The starting design was a 73-residue minibinder with two helices, modelled against a BACK domain-containing protein from Onchocerca. All structures and binding outcomes here were computed, not measured.

Target sequence: MKTMVLVELASQKTDALIQALIIVGSERSIFGGLMARQKIERIAAAKFQDIVQHKLFGSIPPIIFANIISRCDLHIEKEIDVVDAGIAWICQQEKSLISSALVFSRIRSAFLSRGDRNTIQERFKTLPNGEKARILIKYFIFNLN

Starting design: PSYYREPGGYSPEIEALNEYYSLRFQAAEAAEEEEDDDDDDDDDDDDLSPAERIALRLFLEYHRELREILRRQ

Modelled complex:
């Protein structure tokens, strides 16, 4: 009922898709549970570049964002696009270390080229210079090697 | 001209891994929300809460497991 309308609108408009992602992440399983969330996450994976550019991208809950970027059918050009999206997500709205570690864990380091690894070190300079941000960066760089 | 991470777009092993680690990260976050907020421990090398230390361990474990799955494919 409400779930079917939410999924239909999310398929048609990026604004509706973002709102649906926020809603499914904040519910206590009231909105149709796992199947509705999986449908919304699949739509987001298919339209990944559209959601990354949205002004409310950083408001997407950590677990929902992690689910999206974990998908095998994520529609990206290169794996470094996921790194850039993670950085943008943190920069738009500050995140806990736990949430950031969850999201960055889903980046497929095996798919990153040597050139990508150099570029990523430059990209990390845009993150806030908090002690916890430096710790996450250290662990992520270690995992690249 | 689209790119998908995986040929065919589906891997049951990766799907299971993702769900398992999502639950473990959620448990760590829930535990941190119950931590006290006057924990002014001495400033040694690492000010991480127990939950944050768990999250970084989960980060490393997930990547190790994922790398193994991808190597077998």
């Amino acid at each position: 009922m409400k779930t079917m309308v939410l999924v239909e609108l999310a398929s048609q408009k990026t604004d509706a898709l973002i709102q649906a992602l926020i809603i499914v992440g904040s519910e206590r399983s009231i909105f149709g549970g796992l199947m509705a969330r999986q449908k919304i996450e699949r739509i987001a994976a298919a339209k990944f570049q559209d959601i990354v550019q949205h002004k409310l991208f950083g408001s997407i809950p950590p677990i929902i964002f992690a689910n999206i970027i974990s998908r095998c059918d994520l529609h990206i050009e290169k794996e470094i696009d996921v790194v850039d999206a993670g950085i943008a997500w943190i920069c738009q709205q500050e995140k806990s270390l736990i949430s950031s570690a969850l999201v960055f864990s889903r980046i497929r380091s095996a798919f990153l080229s040597r050139g990508d690894r150099n570029t990523i070190q430059e990209r990390f300079k845009t993150l806030p210079n908090g002690e916890k941000a430096r710790i996450l960066i250290k662990y992520f760089i270690f995992n690249l090697n | 001209p689209s790119y998908y991470r995986e040929p065919g777009g589906y891997s049951p092993e990766i799907e299971a891994l993702n769900e398992y680690y999502s639950l473990r990260f959620q448990a760590a976050e829930a535990a941190e929300e119950e931590e006290d907020d006057d924990d002014d421990d001495d400033d040694d090398d690492d000010d991480l809460s127990p939950a944050e230390r768990i999250a970084l361990r989960l980060f490393l474990e997930y990547h190790r497991e994922l790398r193994e799955i991808l190597r077998r494919q």

The binder's N-terminal loop ran along target residues C72 to E79. Helix 1 hydrogen-bonded to target R106 through N18 and S22, and set F25 against target A101 and L102. Helix 2 placed F59 among target A101, F104, S105, Y139, F140 and N143, with L60 and H63 nearby. Each variant was compared with the working design, the best so far, which at first was this one.

## Variant 1: L66D

With L66D, the modelled interface deteriorated. Binder L66, in helix 2, had packed against target R108, and aspartate kept that contact while adding a salt bridge. However, binder R5 lost its packing on the same arginine, and binder E6 lost its packing on target C72. The new charge pair may not have repaid the disturbance to the loop, and the edit was dropped.

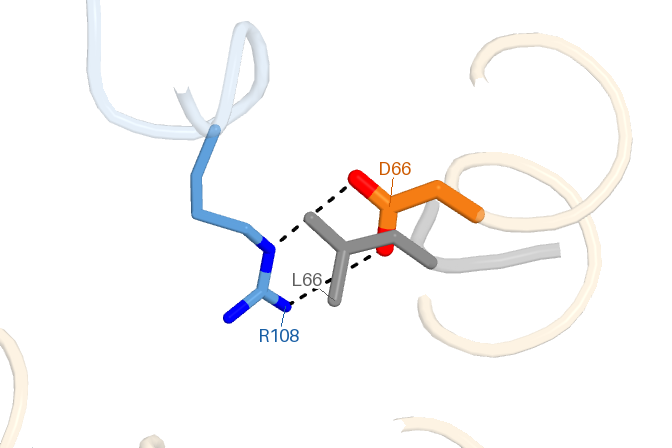
L66D beside target R108, with the old side chain gray, the new one orange and target residues blue. In every panel, a dashed line is a polar contact in that particular model; a bond that most other predictions lack is treated as absent in the text.

## Variant 2: E32D

E32D left predicted affinity about the same. The helix 1 glutamate had only grazed target I98, whereas the shorter aspartate packed against it. Elsewhere, binder N18 gained packing on target R106 and binder R67 lost its hydrogen bond to target N143. Keeping the charge at a peripheral site apparently changed little, and the edit was not retained.

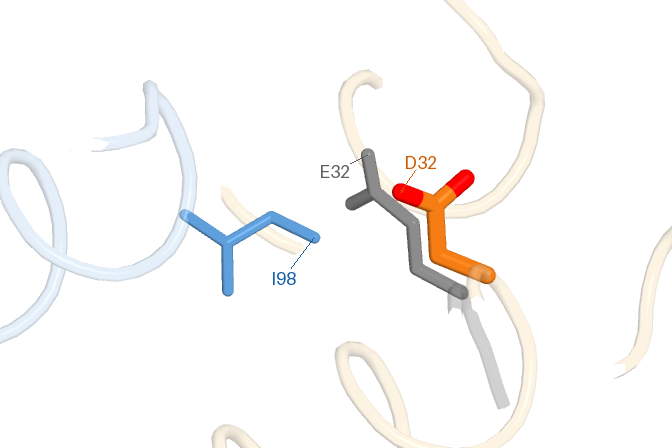
E32D with target I98.

## Variant 3: E6M + N18H + E52I + A55L

E6M + N18H + E52I + A55L came out far behind in the prediction. The pose shifted, and the hydrophobic replacements at binder positions 6 and 52 gave up salt bridges to target R108 and K132, respectively. Binder H18 lost the hydrogen bond to the backbone of target S70, while the larger L55 reached target F140. Lost polar pairing plausibly outweighed the added packing, but no edit was isolated, and none was kept.

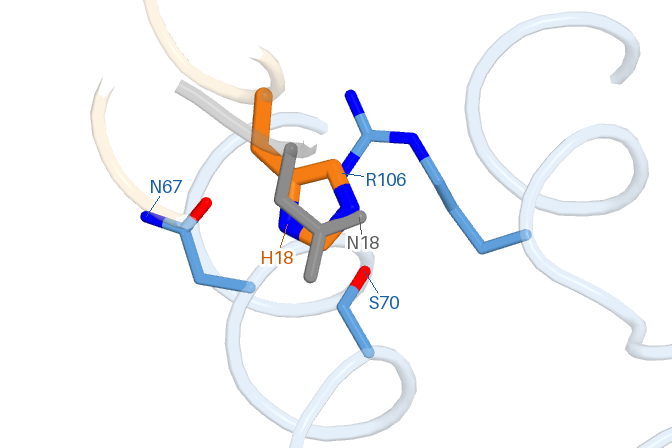
N18H among target N67, S70 and R106.

## Variant 4: N18G + S22D + L48F + Y62L

N18G + S22D + L48F + Y62L was predicted to be severely damaging. The model could not place this variant reliably, so only the old contacts offer clues. Binder N18, S22 and Y62 had all engaged target R106, and L48 had rested on target I135. Remodelling so much around one arginine may have undermined the site, especially as glycine tends to destabilize helices. The set was discarded.

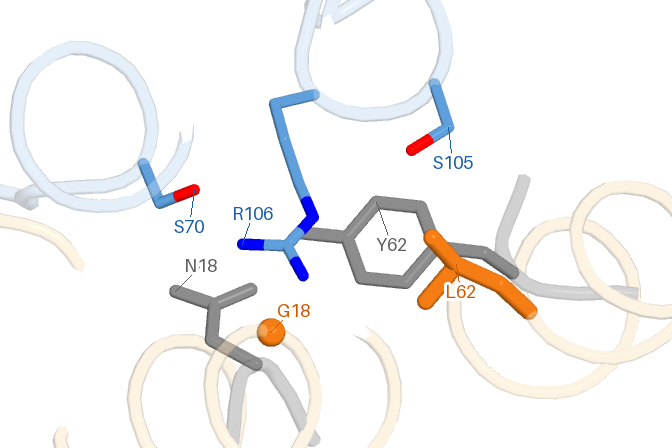
Y62L and N18G, laid onto the earlier design's pose, with target S70, S105 and R106.

## Variant 5: Y3P

Y3P was predicted to be tolerated, with no clear gain. Binder Y3 had packed on target I76 and E77 and shared a backbone hydrogen bond with I76. Proline, which lacks a backbone NH, merely brushed target L74. Binder E29 meanwhile gained a hydrogen bond to target S96. The tyrosine's contacts therefore seemed dispensable, though the working design kept it.

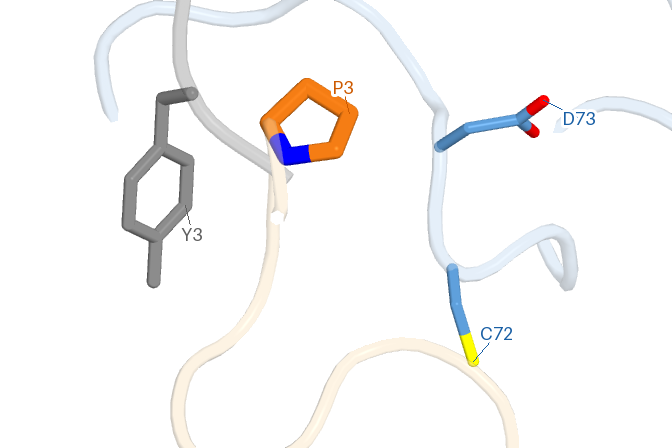
Y3P near target C72 and D73, with the old binder laid onto the new pose.

## Variant 6: Q26L + A51W + F59E + H63T

After Q26L + A51W + F59E + H63T, the binder was far less likely to bind, by the model. No dependable pose emerged. Binder F59 had filled a largely hydrophobic site, where burying glutamate would be expected to be costly, and H63 had hydrogen-bonded to target S105 and N143. Binder Q26 had touched target I63, and A51 lay at the edge of target I98. Any of the edits could have contributed, and all were dropped.

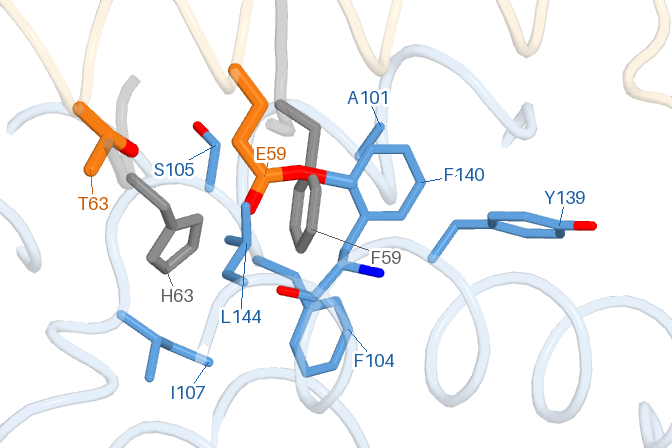
F59E and H63T with target A101, F104, S105, I107, Y139, F140 and L144.

## Variant 7: S2W + N18Y + A51M + L56M

Predicted affinity was much lower for S2W + N18Y + A51M + L56M. Its placement was too uncertain to read new contacts. Previously, binder S2 had touched target H75, N18 had linked target S70 and R106, and L56 had packed on target L97 and Y139. Larger side chains at positions 2, 18 and 51 may have crowded the interface, but that is conjecture. Nothing was carried forward.

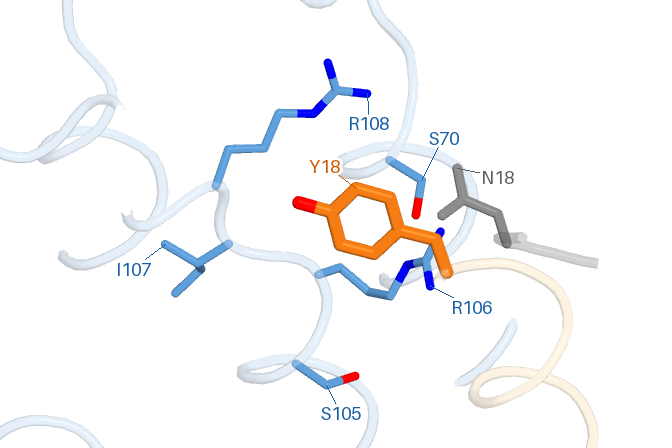
N18Y with target S70, S105, R106, I107 and R108.

## Variant 8: P7R + F59M + L60M + H63Q

With P7R + F59M + L60M + H63Q, the modelled interface improved. Binder M59 occupied much of the phenylalanine's site, touching target A101, F104, S105 and Y139, and M60 preserved the packing on target Y139 and F142. Binder Q63 kept the hydrogen bond to the backbone of target S105, lost the one to N143, and added bonds to target Y139 and the I107 backbone. Binder R7, like the proline, made no stable contact.

Glutamine's flexible amide may suit these polar groups, although the credit belongs to the set. This became the working design.

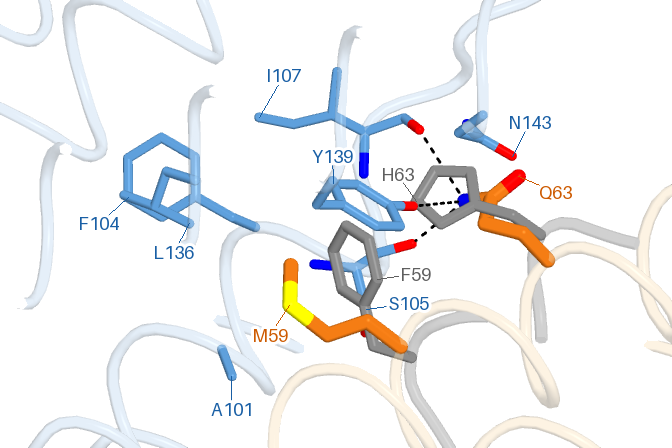
F59M and H63Q with target A101, F104, S105, I107, L136, Y139 and N143.

## Variant 9: S22N

S22N made no appreciable difference to predicted affinity. Like serine, the helix 1 asparagine hydrogen-bonded to target R106, and it also bonded to target N67 and packed on target I63. Burying a polar group costs it contact with water, which may explain why the extra interactions brought no net benefit. Serine stayed.

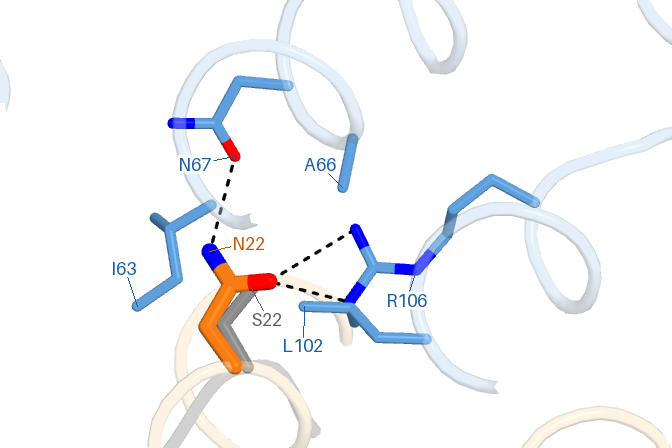
S22N among target I63, A66, N67, L102 and R106.

## Variant 10: E15L + A28G + E52K + M60W

E15L + A28G + E52K + M60W fell far behind in the prediction. The model found no reliable pose. In the working design, binder E52 formed a salt bridge with target R134, while also lying near the like-charged target E131, and M60 packed on target Y139 and F142. Binder E15 and A28 were marginal contacts. Charge reversal or a glycine-weakened helix could have been responsible, but the effects could not be separated. The set was dropped.

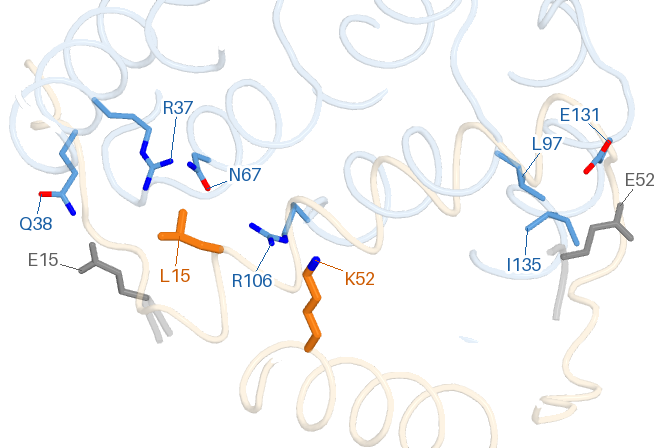
E52K and E15L, laid onto the earlier design's pose, with target R37, Q38, N67, L97, R106, E131 and I135.

## Variant 11: R5K + F25L + A28G + E52Y

The modelled interface deteriorated sharply with R5K + F25L + A28G + E52Y. Binder L25 retained target A101 and L102 but no longer reached I98. Binder Y52 packed on target L97 and I135 without the salt bridge to R134, and positions 5 and 28 lost their faint contacts. Thinner packing around target I98 and the missing charge pair were plausible causes. None of the edits was kept.

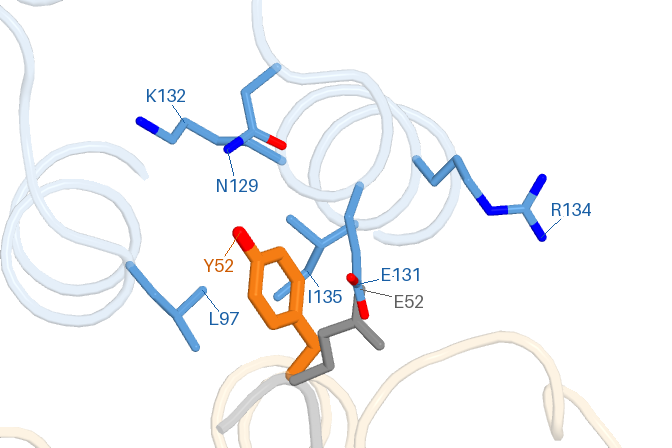
E52Y with target L97, N129, E131, K132, R134 and I135.

## Variant 12: F25W + E29T + D46E + E52Q

F25W + E29T + D46E + E52Q lowered predicted affinity. Binder W25 touched the same target residues as phenylalanine, but T29 lost the glutamate's hydrogen bonds to target S96 and S99. Binder Q52 gave up the salt bridge to target R134, while E46 formed one with target K138. Binder N18 also traded target R106 for S70. The new interactions apparently did not compensate, and the working design stood.

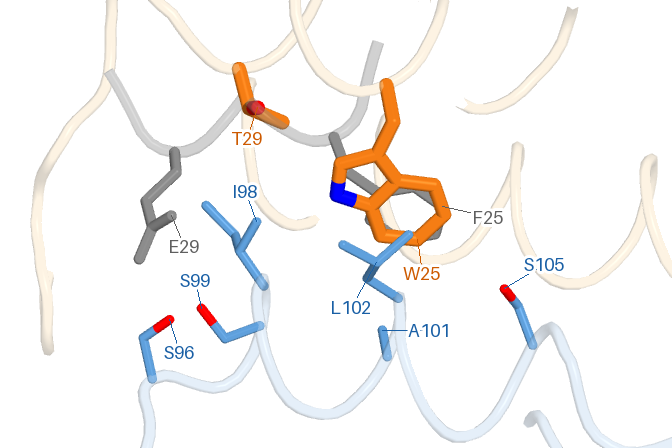
F25W and E29T with target S96, I98, S99, A101, L102 and S105.

## Variant 13: R5Y + E29N + A55V + R67D

R5Y + E29N + A55V + R67D made the design less likely to bind, by the model. Binder position 5 went from slight contact to extensive packing along target I76 to E79 and F111. Against that, binder N29 lost the hydrogen bonds to target S96 and S99, D67 lost the one to target N143, and V55 touched target I98 instead of L97. Valine and aspartate also favor helices less than the residues they replaced, a possible further cost. The set was not retained.

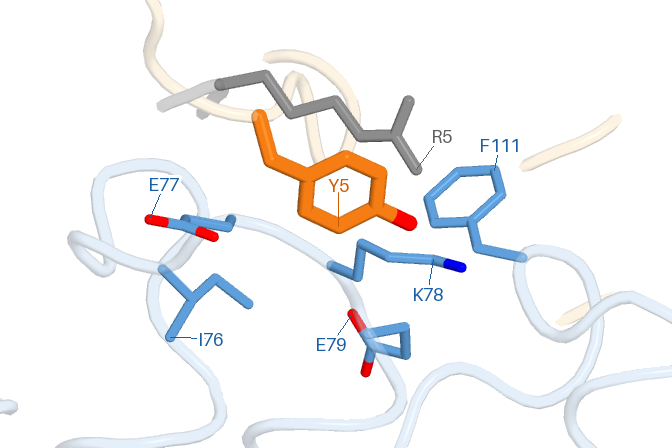
R5Y with target I76, E77, K78, E79 and F111.

## Variant 14: G8D + S22R + E32I + L48S

The prediction for G8D + S22R + E32I + L48S was essentially level with the working design. Binder R22 exchanged the hydrogen bond to target R106 for packing on target I63. Positions 32 and 48 lost only glancing contacts, and position 8 had no stable partner before or after. Unless the edits offset one another, the bond from binder S22 was not essential. None was adopted.

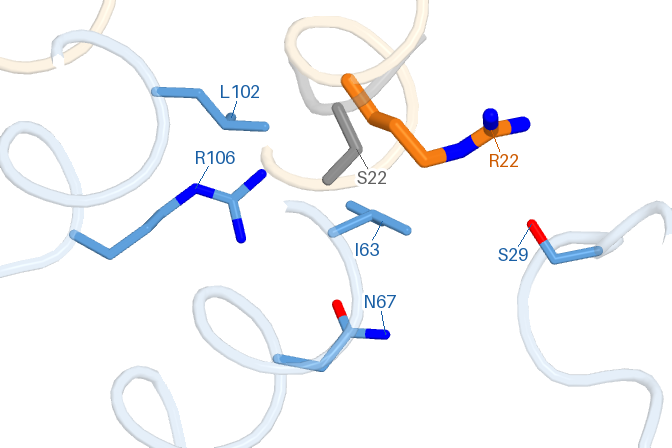
S22R with target S29, I63, N67, L102 and R106.

## Variant 15: R67A

R67A left the modelled interface neither better nor worse overall. Shortening this helix 2 side chain removed its hydrogen bond to target N143, while binder L48 gained packing on target K138. The arginine's bond probably contributed little, as is common for long, flexible side chains at an interface edge. The working design was unchanged.

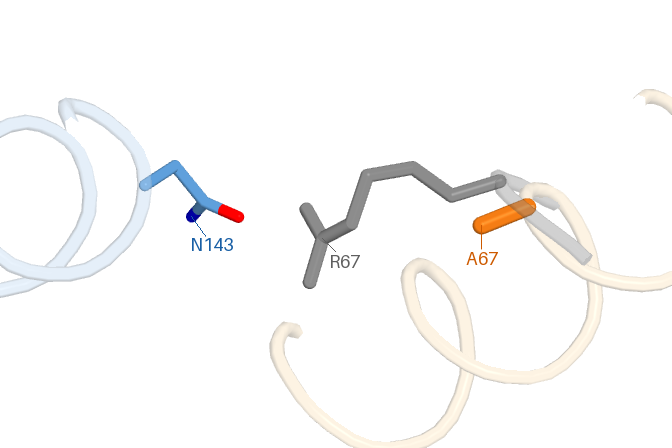
R67A with target N143.

## Variant 16: M60W

M60W was predicted to be advantageous. Tryptophan kept the packing on target Y139 and F142, extended it to N143, and hydrogen-bonded to the Y139 backbone. Binder R7 also gained hydrogen bonds involving target R71 and R108. An indole offers both a broad aromatic face and an NH donor, which probably suits this site. The edit was kept, and its result suggests that the trouble in variant 10 came from the accompanying edits or their combination.

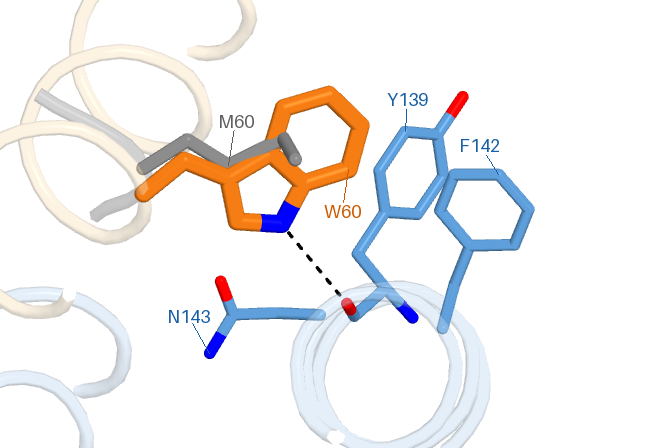
M60W with target Y139, F142 and N143.

## What the predictions favor

The best design overall carried P7R + F59M + L60W + H63Q. It came out ahead of the start, with a confidently predicted interface.

Final design: PSYYRERGGYSPEIEALNEYYSLRFQAAEAAEEEEDDDDDDDDDDDDLSPAERIALRLMWEYQRELREILRRQ

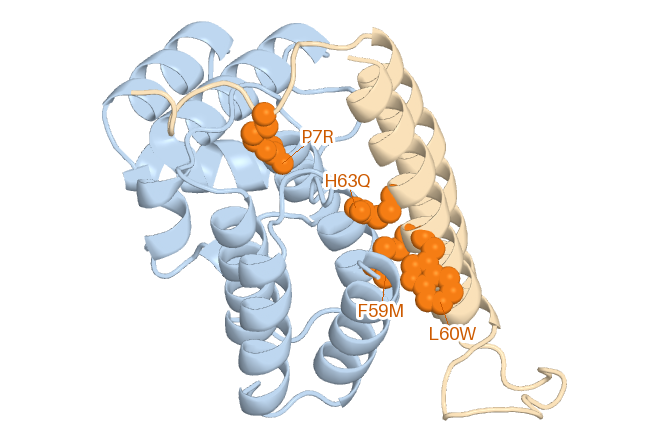
The whole final complex, with the target pale blue, the binder pale orange and side chains that differ from the start as orange spheres.

The predictions favor an interface centred on helix 2. Binder position 59 suits a hydrophobic side chain such as methionine, facing target A101, F104, Y139 and F140. Position 63 suits a hydrogen-bonding residue such as glutamine, reaching the target backbone at S105 and I107. Tryptophan at position 60, against target Y139 and F142, was the only edit shown to improve the prediction alone. In the final model, binder R7 also formed a salt bridge with target E79.

They also favor keeping binder N18 by target R106, F25 by target A101 and L102, E29 near target I98, and E52 near target K132 or R134. Every variant that altered these fell behind, though always with other edits present. Binder positions 3, 22, 32 and 67 each tolerated a single substitution.

Aspartate at binder position 66 is best avoided and, more tentatively, so are charge at position 59 and glycine in helix 1. Added contacts alone were a poor guide, since variants with a new salt bridge or broader packing could still have lower predicted affinity.